# Substitutions in a nanobody designed against a DUF4258 protein

The target was a DUF4258 domain-containing protein from Microbacteriaceae.

Target sequence: MEIRPSARKHGISDADIRHAIRHPRVYREVERDGDPQILIIGPAHDGRFLEIVIVPADGPTRVIHADNLRPKWYDLI

Starting nanobody: DVQLQASGGGSVQAGGSLRLSCVASQNIDDFRLTGWYRQVPGSQRERVALIRKDKPEYAGSVEGRFTISRDNAKNSIYLQMNNLKPEDSAVYYCRAVDDESYWGQGTQVTVSS

Structure prediction before any mutation:
Amino acid sequence: MEIRPSARKHGISDADIRHAIRHPRVYREVERDGDPQILIIGPAHDGRFLEIVIVPADGPTRVIHADNLRPKWYDLI
Amino acid sequence: DVQLQASGGGSVQAGGSLRLSCVASQNIDDFRLTGWYRQVPGSQRERVALIRKDKPEYAGSVEGRFTISRDNAKNSIYLQMNNLKPEDSAVYYCRAVDDESYWGQGTQVTVSS
């Protein structure tokens, strides 16, 4: 799984990204303007929840977004 | 930085045809999604036609009348619009997606009865 520059924009370390992907609480296909993506919600090493987007939705190979979990996803955990 | 330049809009009578073009500043094989969207003033931008994994998909309202295609040698995406109707009048935007989403500036299509 390749971590893209766009996934580092919010200061989440590669180690925390990989930890969250390995321990998903949520793994679901979502769509953004006709672009299917995979949403992962999982913990950083310190237990904070992260929101992570991986693409393509069919056979994901890249992480394109990682940030602290935004309130819009709180009802999924 | 990716740039998309849309062209080919214009005015046409109902039943007519137009061909839209969108030229990308880089190889269009780099994108996992390319396509066309349209917007009527006061409405949200809507999907018209997309290509994902070389498979075209169409909005139901244009299926059978519009054809999306690509020419990789020219870094171009096309929308052939046949049997145009007044409800097809809108600003048409091309889009390309890799890790980010890029939009063209739009080209106006006006179909009169």

Every structure and binding effect described here was computed, and none was measured.

## Candidate 1: S101D

The starting nanobody served as the first template, the best design so far against which a candidate was compared. S101D replaced its CDR3 residue Ser101, which had no stable contact with the target. The candidate scored far below the template. No reliable binding pose emerged, and the contacts did not explain the loss.

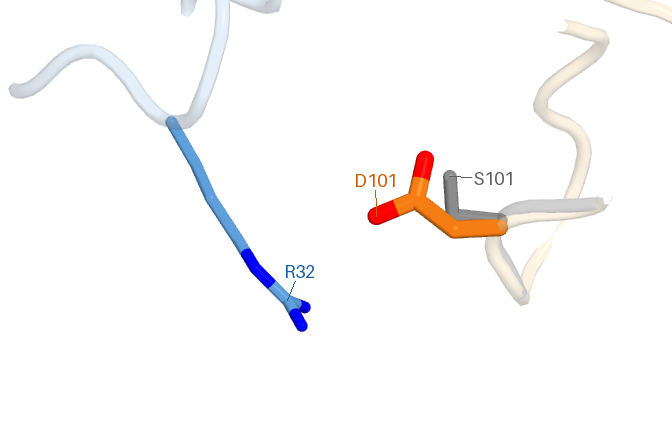
S101D overlaid on the template's pose near target Arg32, with the old side chain in gray, the new one in orange and the target in blue. Only one of the repeated predictions is pictured each time, with dashes for its possible hydrogen bonds; the description keeps to bonds found in a majority of the models.

## Candidate 2: I28V + S101D

Here S101D was paired with I28V in CDR1. Neither original residue touched the target consistently. Predicted affinity decreased sharply, and the complex could not be modelled with confidence. Shortening binder residue 28 did not rescue Asp101.

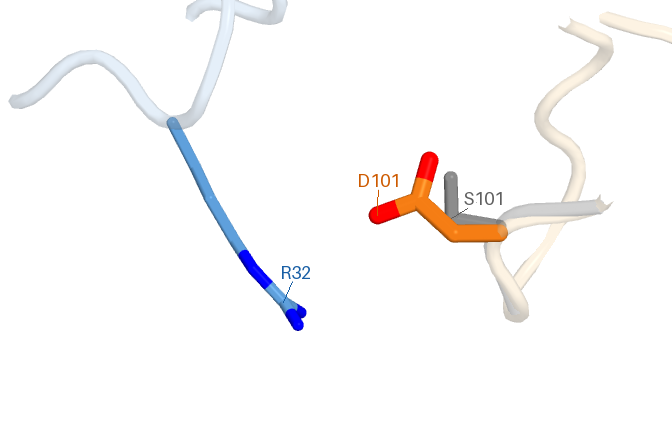
S101D from this pair, overlaid on the template's pose beside target Arg32.

## Candidate 3: R32K + V97I

The binder's Arg32, in CDR1, formed a salt bridge with target Asp35 and rested against Val55, close to the like-charged Arg62. Binder Val97, in CDR3, only grazed Asp35. R32K + V97I made a much poorer predicted binder, with no dependable pose. Both substitutions were conservative, so the area around target Asp35 may be sensitive to shape, though either could have been responsible.

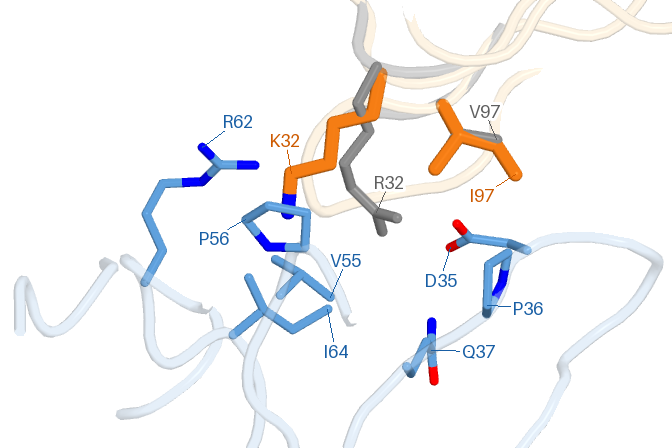
R32K + V97I on the template's pose, with target Asp35, Val55, Arg62 and their neighbors.

## Candidate 4: R52T + R95Y

R52T + R95Y replaced two binder arginines that held the backbone of a target loop. Arg52 in CDR2 hydrogen-bonded to target Gly34 and lay against Pro36, while Arg95 in CDR3 hydrogen-bonded to target Asp33. The pair scored far below the template and could not be placed reliably. Losing one or both backbone bonds was a plausible cause.

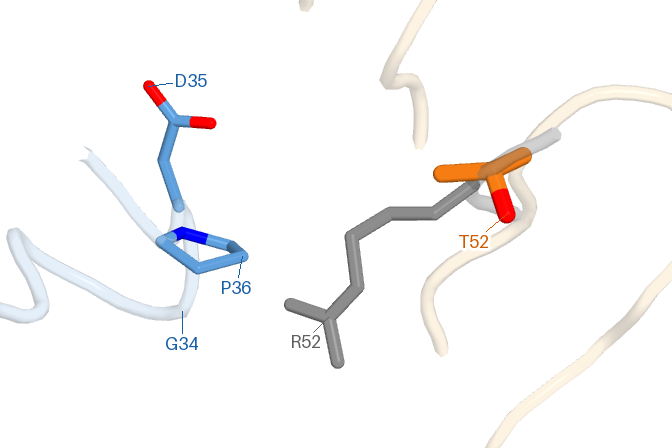
R52T on the template's pose, near target Gly34, Asp35 and Pro36.

## Candidate 5: R52E + R95A

The same two loop-binding arginines became glutamate and alanine. Again predicted affinity decreased steeply, leaving the pose uncertain. Alanine has no side-chain hydrogen-bond donor, and glutamate may have been repelled by the acidic loop, but the two effects could not be separated.

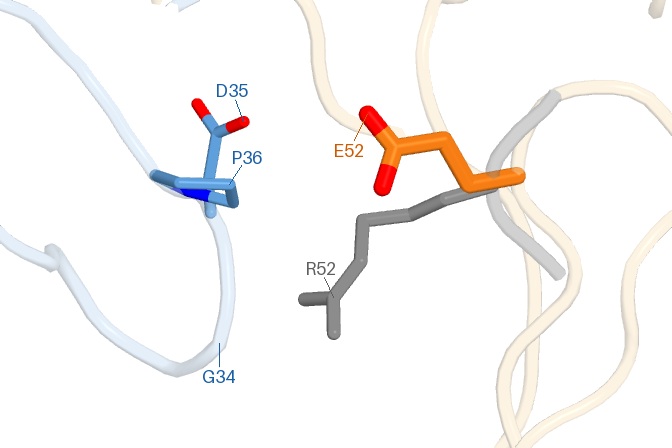
R52E overlaid on the template's pose, with target Gly34, Asp35 and Pro36.

## Candidate 6: E57K + S101D

E57K reversed a charge in CDR2, while S101D added one in CDR3. Neither Glu57 nor Ser101 had a lasting target contact. This was a far better predicted binder, and it became the template.

Asp101 now formed a salt bridge with the target's Arg32, whose backbone also gained a hydrogen bond from binder Arg95. Lys57 made no stable contact, yet it evidently mattered, since S101D alone had fared badly. It may have offset the extra negative charge brought toward an acidic site, though no direct contact accounted for its effect.

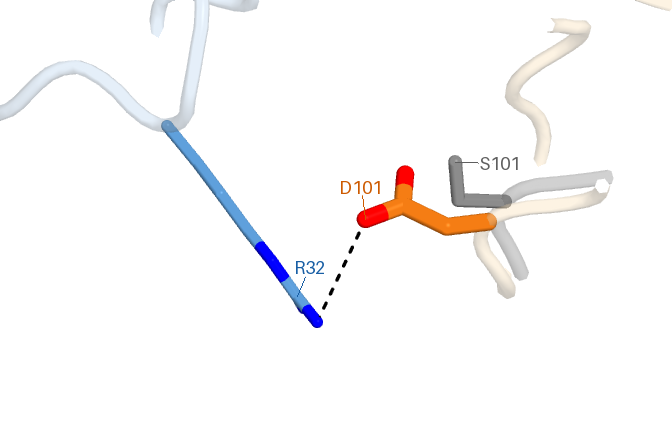
S101D beside target Arg32.

## Candidate 7: D101S

D101S kept Lys57 but restored serine where Asp101 had paired with target Arg32. The candidate scored below the template. Ser101 found no regular partner, and binder Arg95 lost its bond to the backbone of target Arg32. With Lys57 present, the aspartate therefore appeared to help both directly and by supporting a nearby contact.

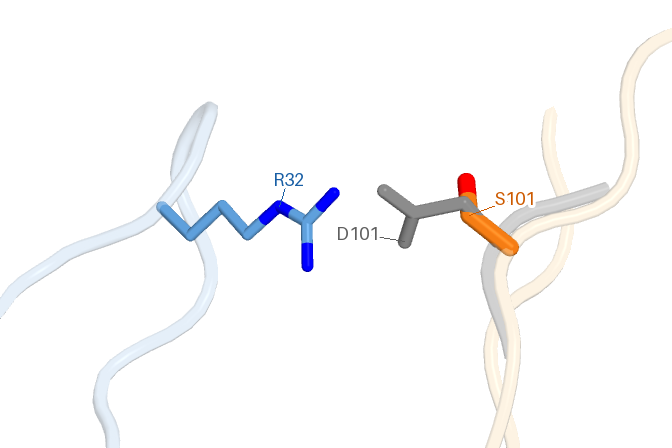
D101S next to target Arg32.

## Candidate 8: D99S

Binder Asp99, in CDR3, formed salt bridges with target Arg4 and Arg62 and sat against Arg4 and Ile64. With serine there, predicted affinity decreased greatly. No trustworthy pose remained, probably because a small neutral side chain could not replace a carboxylate shared between arginines.

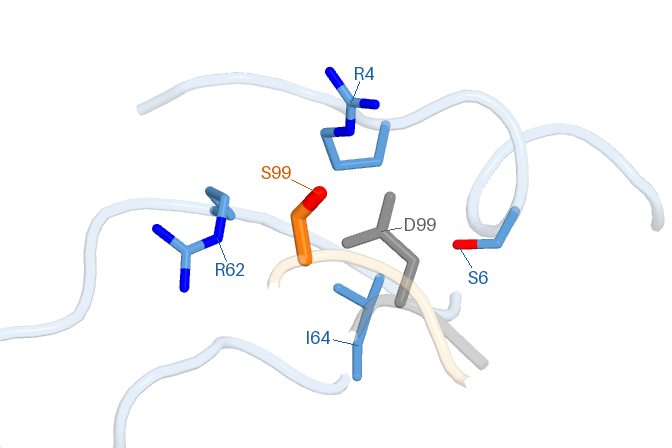
D99S among target Arg4, Ser6, Arg62 and Ile64.

## Candidate 9: V97H

V97H put histidine in place of the binder valine that brushed target Asp35. It scored far below the template, without a well-defined pose. Valine's faint contact did not explain so large a loss. The bulkier, more polar ring may have crowded the interface or disturbed CDR3.

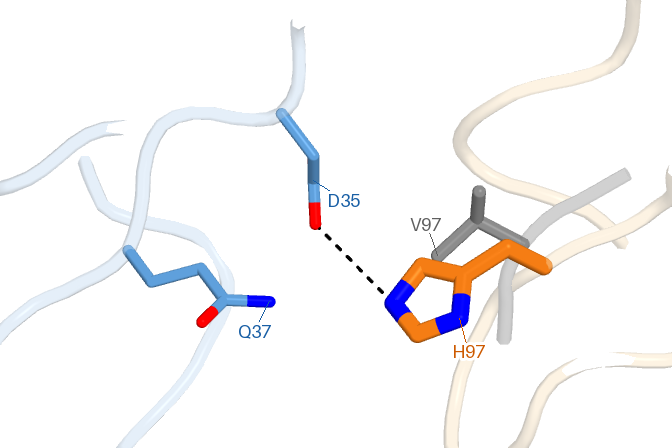
V97H near target Asp35 and Gln37.

## Candidate 10: D29S + L33N

Both substitutions lay in CDR1, where Asp29 had no consistent target contact and Leu33 leaned on target Gly34 and Asp35. The result was a poorer predicted binder.

Asn33 hydrogen-bonded to the Gly34 backbone. Binder Arg32 gained contact with target Pro56, and binder Arg95 added packing and a salt bridge with target Asp33. In the framework, however, Tyr37 lost its bond to the Asp33 backbone, and Arg47 lost its salt bridge to target Glu31 and its contact with Gly34. Those losses, along with leucine's packing, may have outweighed the gains.

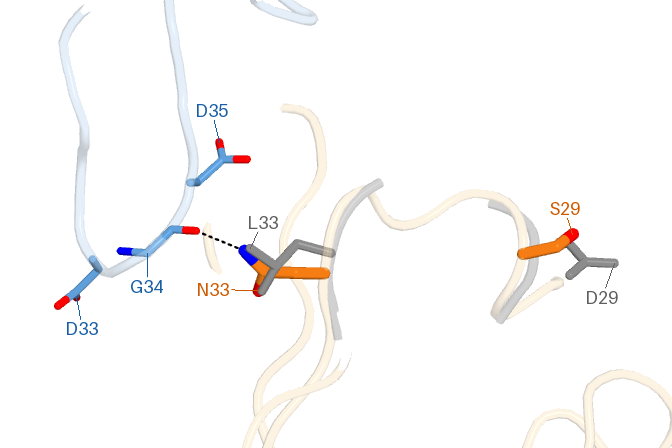
D29S + L33N with target Asp33, Gly34 and Asp35.

## Candidate 11: R52Y

In the current template, binder Arg52 lay against target Pro36 and formed a salt bridge with Asp58. R52Y increased predicted affinity and was carried forward alongside E57K and S101D.

Tyr52 gave up the salt bridge but kept the Pro36 contact, and neighboring Lys53 gained packing against target Pro56. Aromatic rings often sit well on proline, which may explain the gain. Lys53 also paired with Asp58, perhaps making the arginine's charge dispensable.

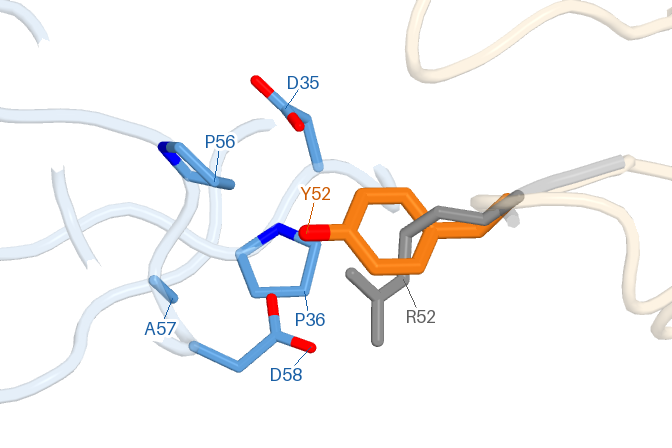
R52Y with target Asp35, Pro36, Pro56, Ala57 and Asp58.

## Candidate 12: K53R + R95I

Binder Lys53 contacted target Pro56 and Asp58. Binder Arg95 hydrogen-bonded to the backbones of target Arg32 and Asp33, despite the former's nearby positive charge. K53R + R95I scored far below the new template and gave no convincing pose. Isoleucine's side chain could not supply those bonds, a likely cost, although K53R may also have contributed.

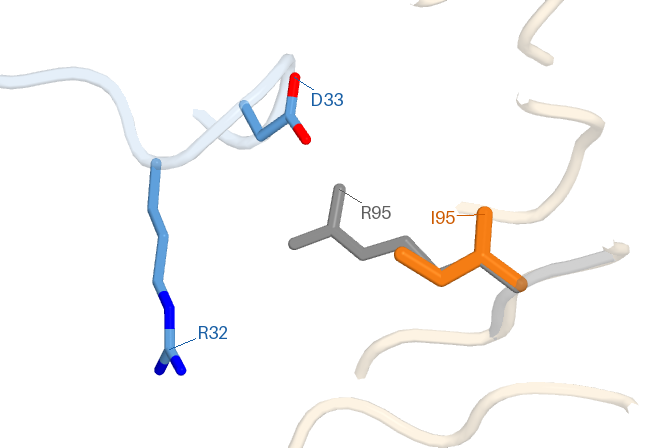
R95I on the template's pose, beside target Arg32 and Asp33.

## Candidate 13: V97N + D101Q

V97N + D101Q placed amides in CDR3, where Val97 had skimmed target Asp35 and Asp101 had paired with target Arg32. Predicted affinity decreased.

Asn97 hydrogen-bonded to Asp35, binder Leu50 met target Gly34, and binder Arg95 settled against target Asp33, no longer close to the charge of target Arg32. Gln101, though, made only glancing contact with that arginine. The missing salt bridge probably hurt, as with D101S, but this pair did not isolate it.

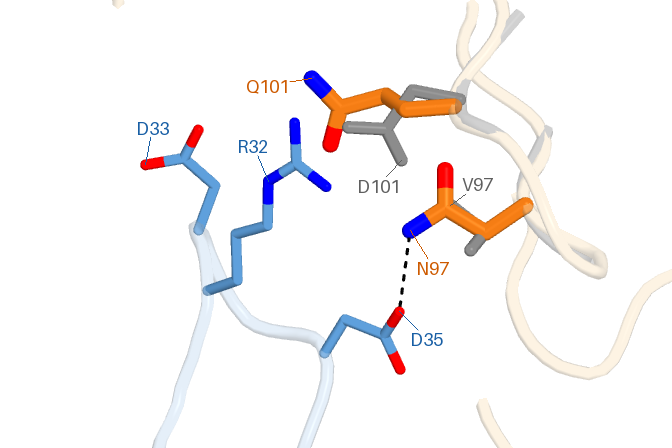
V97N + D101Q with target Arg32, Asp33 and Asp35.

## Candidate 14: R95Y

R95Y alone replaced the binder arginine that held the backbones of target Arg32 and Asp33. The candidate was a much poorer predicted binder, and its placement was unreliable. This isolated position 95, suggesting that arginine's reach, charge and hydrogen-bond donors suited the loop in a way tyrosine could not match.

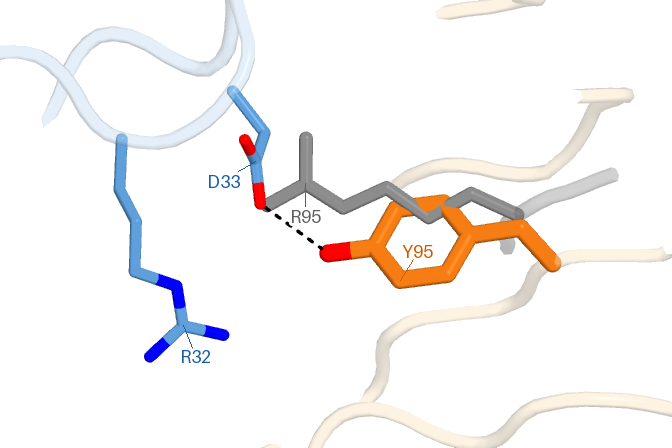
R95Y near target Arg32 and Asp33.

## Candidate 15: L33V + V97D

L33V shortened the binder leucine resting on target Gly34 and Asp35, while V97D put an acid where valine had lightly touched Asp35. Predicted affinity decreased sharply, and no clear pose was found. Reduced packing, repulsion between aspartates or both could have been responsible.

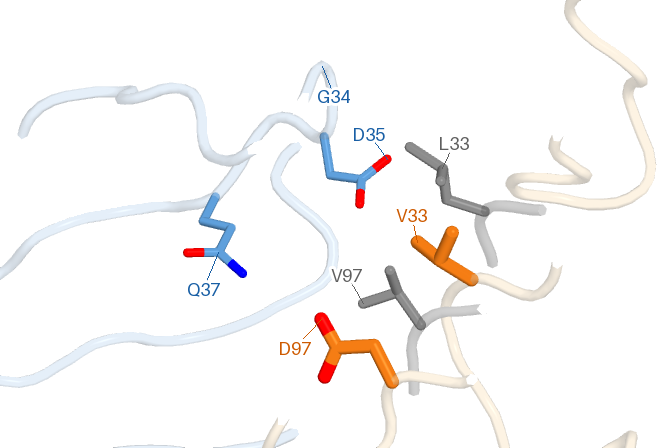
L33V + V97D with target Gly34, Asp35 and Gln37.

## Candidate 16: V97N

This time asparagine replaced binder Val97, at the edge of target Asp35, with no accompanying substitution. The candidate scored below the template. Asn97 again hydrogen-bonded to Asp35, and binder Asp98 gained a salt bridge with target Arg62, so the contacts did not explain the decline. Stripping water from an amide may have cost more than the bond returned, or valine may have supported the shape of CDR3.

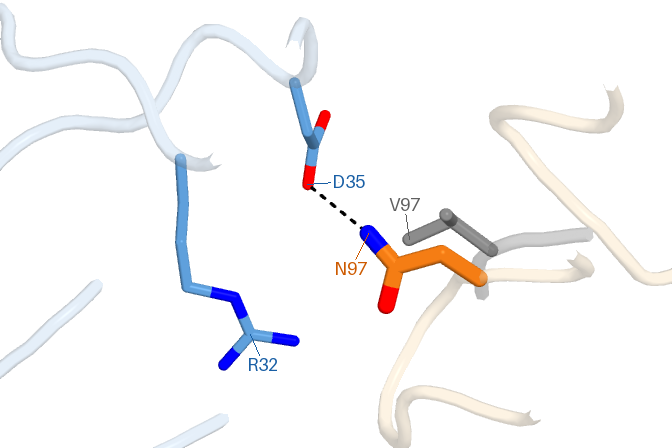
V97N with target Arg32 and Asp35.

## Candidate 17: R95L + D99E

R95L replaced the binder's backbone-binding arginine, and D99E lengthened the acid that engaged target Arg4, Arg62 and Ile64. Together they made a far poorer predicted binder with an unresolved pose. Losing Arg95 could have been enough, so the result said little about glutamate at position 99.

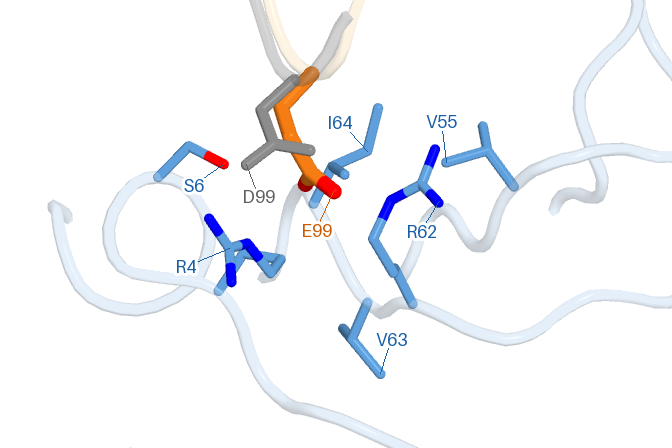
D99E on the template's pose, with target Arg4, Arg62, Ile64 and nearby residues.

## Candidate 18: R32M + R95I

Hydrophobic residues replaced binder Arg32, which contacted target Asp35 and Val55, and binder Arg95, which held the target loop's backbone. This candidate scored far below the template and lacked a credible pose. Neither new side chain could reproduce the polar contacts, a likely cause, though methionine's own effect remained unknown.

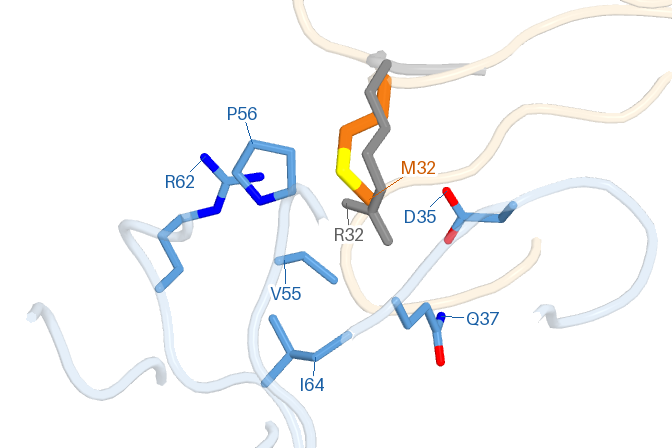
R32M on the template's pose, near target residues including Asp35, Val55 and Arg62.

## Candidate 19: E100D

Binder Glu100, in CDR3, formed a salt bridge with target Lys9. E100D kept the charge on a side chain one carbon shorter. Predicted affinity decreased. Asp100 lost the bridge and merely brushed target Ser6, suggesting that glutamate's length was needed to reach the lysine.

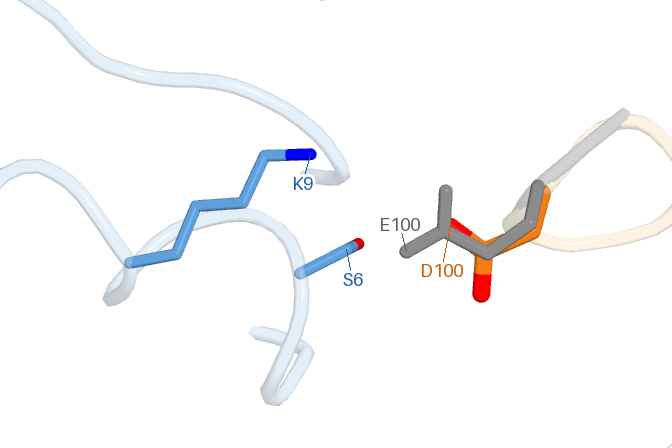
E100D with target Ser6 and Lys9.

## The final design: R52Y + E57K + S101D

Candidate 11 was the best design overall and a far better predicted binder than the starting nanobody, with a confidently modelled interface.

Final sequence: DVQLQASGGGSVQAGGSLRLSCVASQNIDDFRLTGWYRQVPGSQRERVALIYKDKPKYAGSVEGRFTISRDNAKNSIYLQMNNLKPEDSAVYYCRAVDDEDYWGQGTQVTVSS

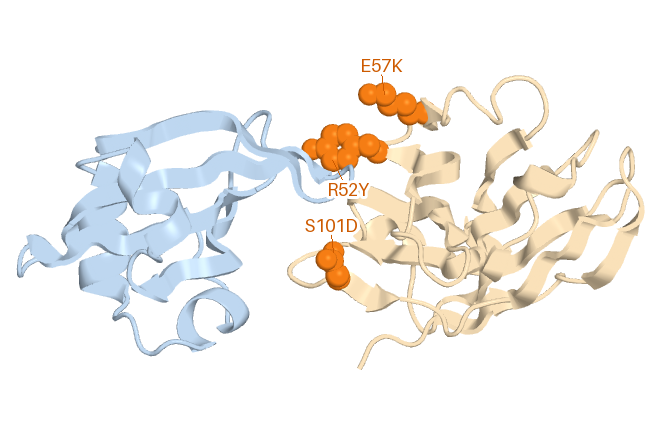
The final complex, with the target in pale blue, the binder in pale orange and the R52Y, E57K and S101D side chains as orange spheres.

## What this target wants from a binder

The predictions favored a close hold on the acidic target stretch from Glu31 to Pro36. Binder Arg95 and Tyr37 hydrogen-bonded to its backbone, binder Arg47 and Arg32 paired with Glu31 and Asp35 respectively, and binder Leu33 supplied packing. Tyrosine was preferred to arginine at binder position 52, against target Pro36, while Lys53 beside it reached target Pro56 and Asp58.

They also favored acidic CDR3 residues facing the target's basic ones: Asp99 for Arg4 and Arg62, the longer Glu100 for Lys9, and Asp101 for Arg32. Asp101 helped only in designs that also carried Lys57, even though that lysine had no stable target contact.

The computed results argued against replacing binder Arg95, removing the charge at 99 or 101, shortening Glu100, or exchanging Val97 for a polar residue. Substitutions at binder positions 32, 33 and 53 also fared poorly, but were tried only in pairs. Overall, the predictions favored preserving the existing backbone bonds and CDR3 salt bridges over adding new polar side chains around target Gly34 and Asp35.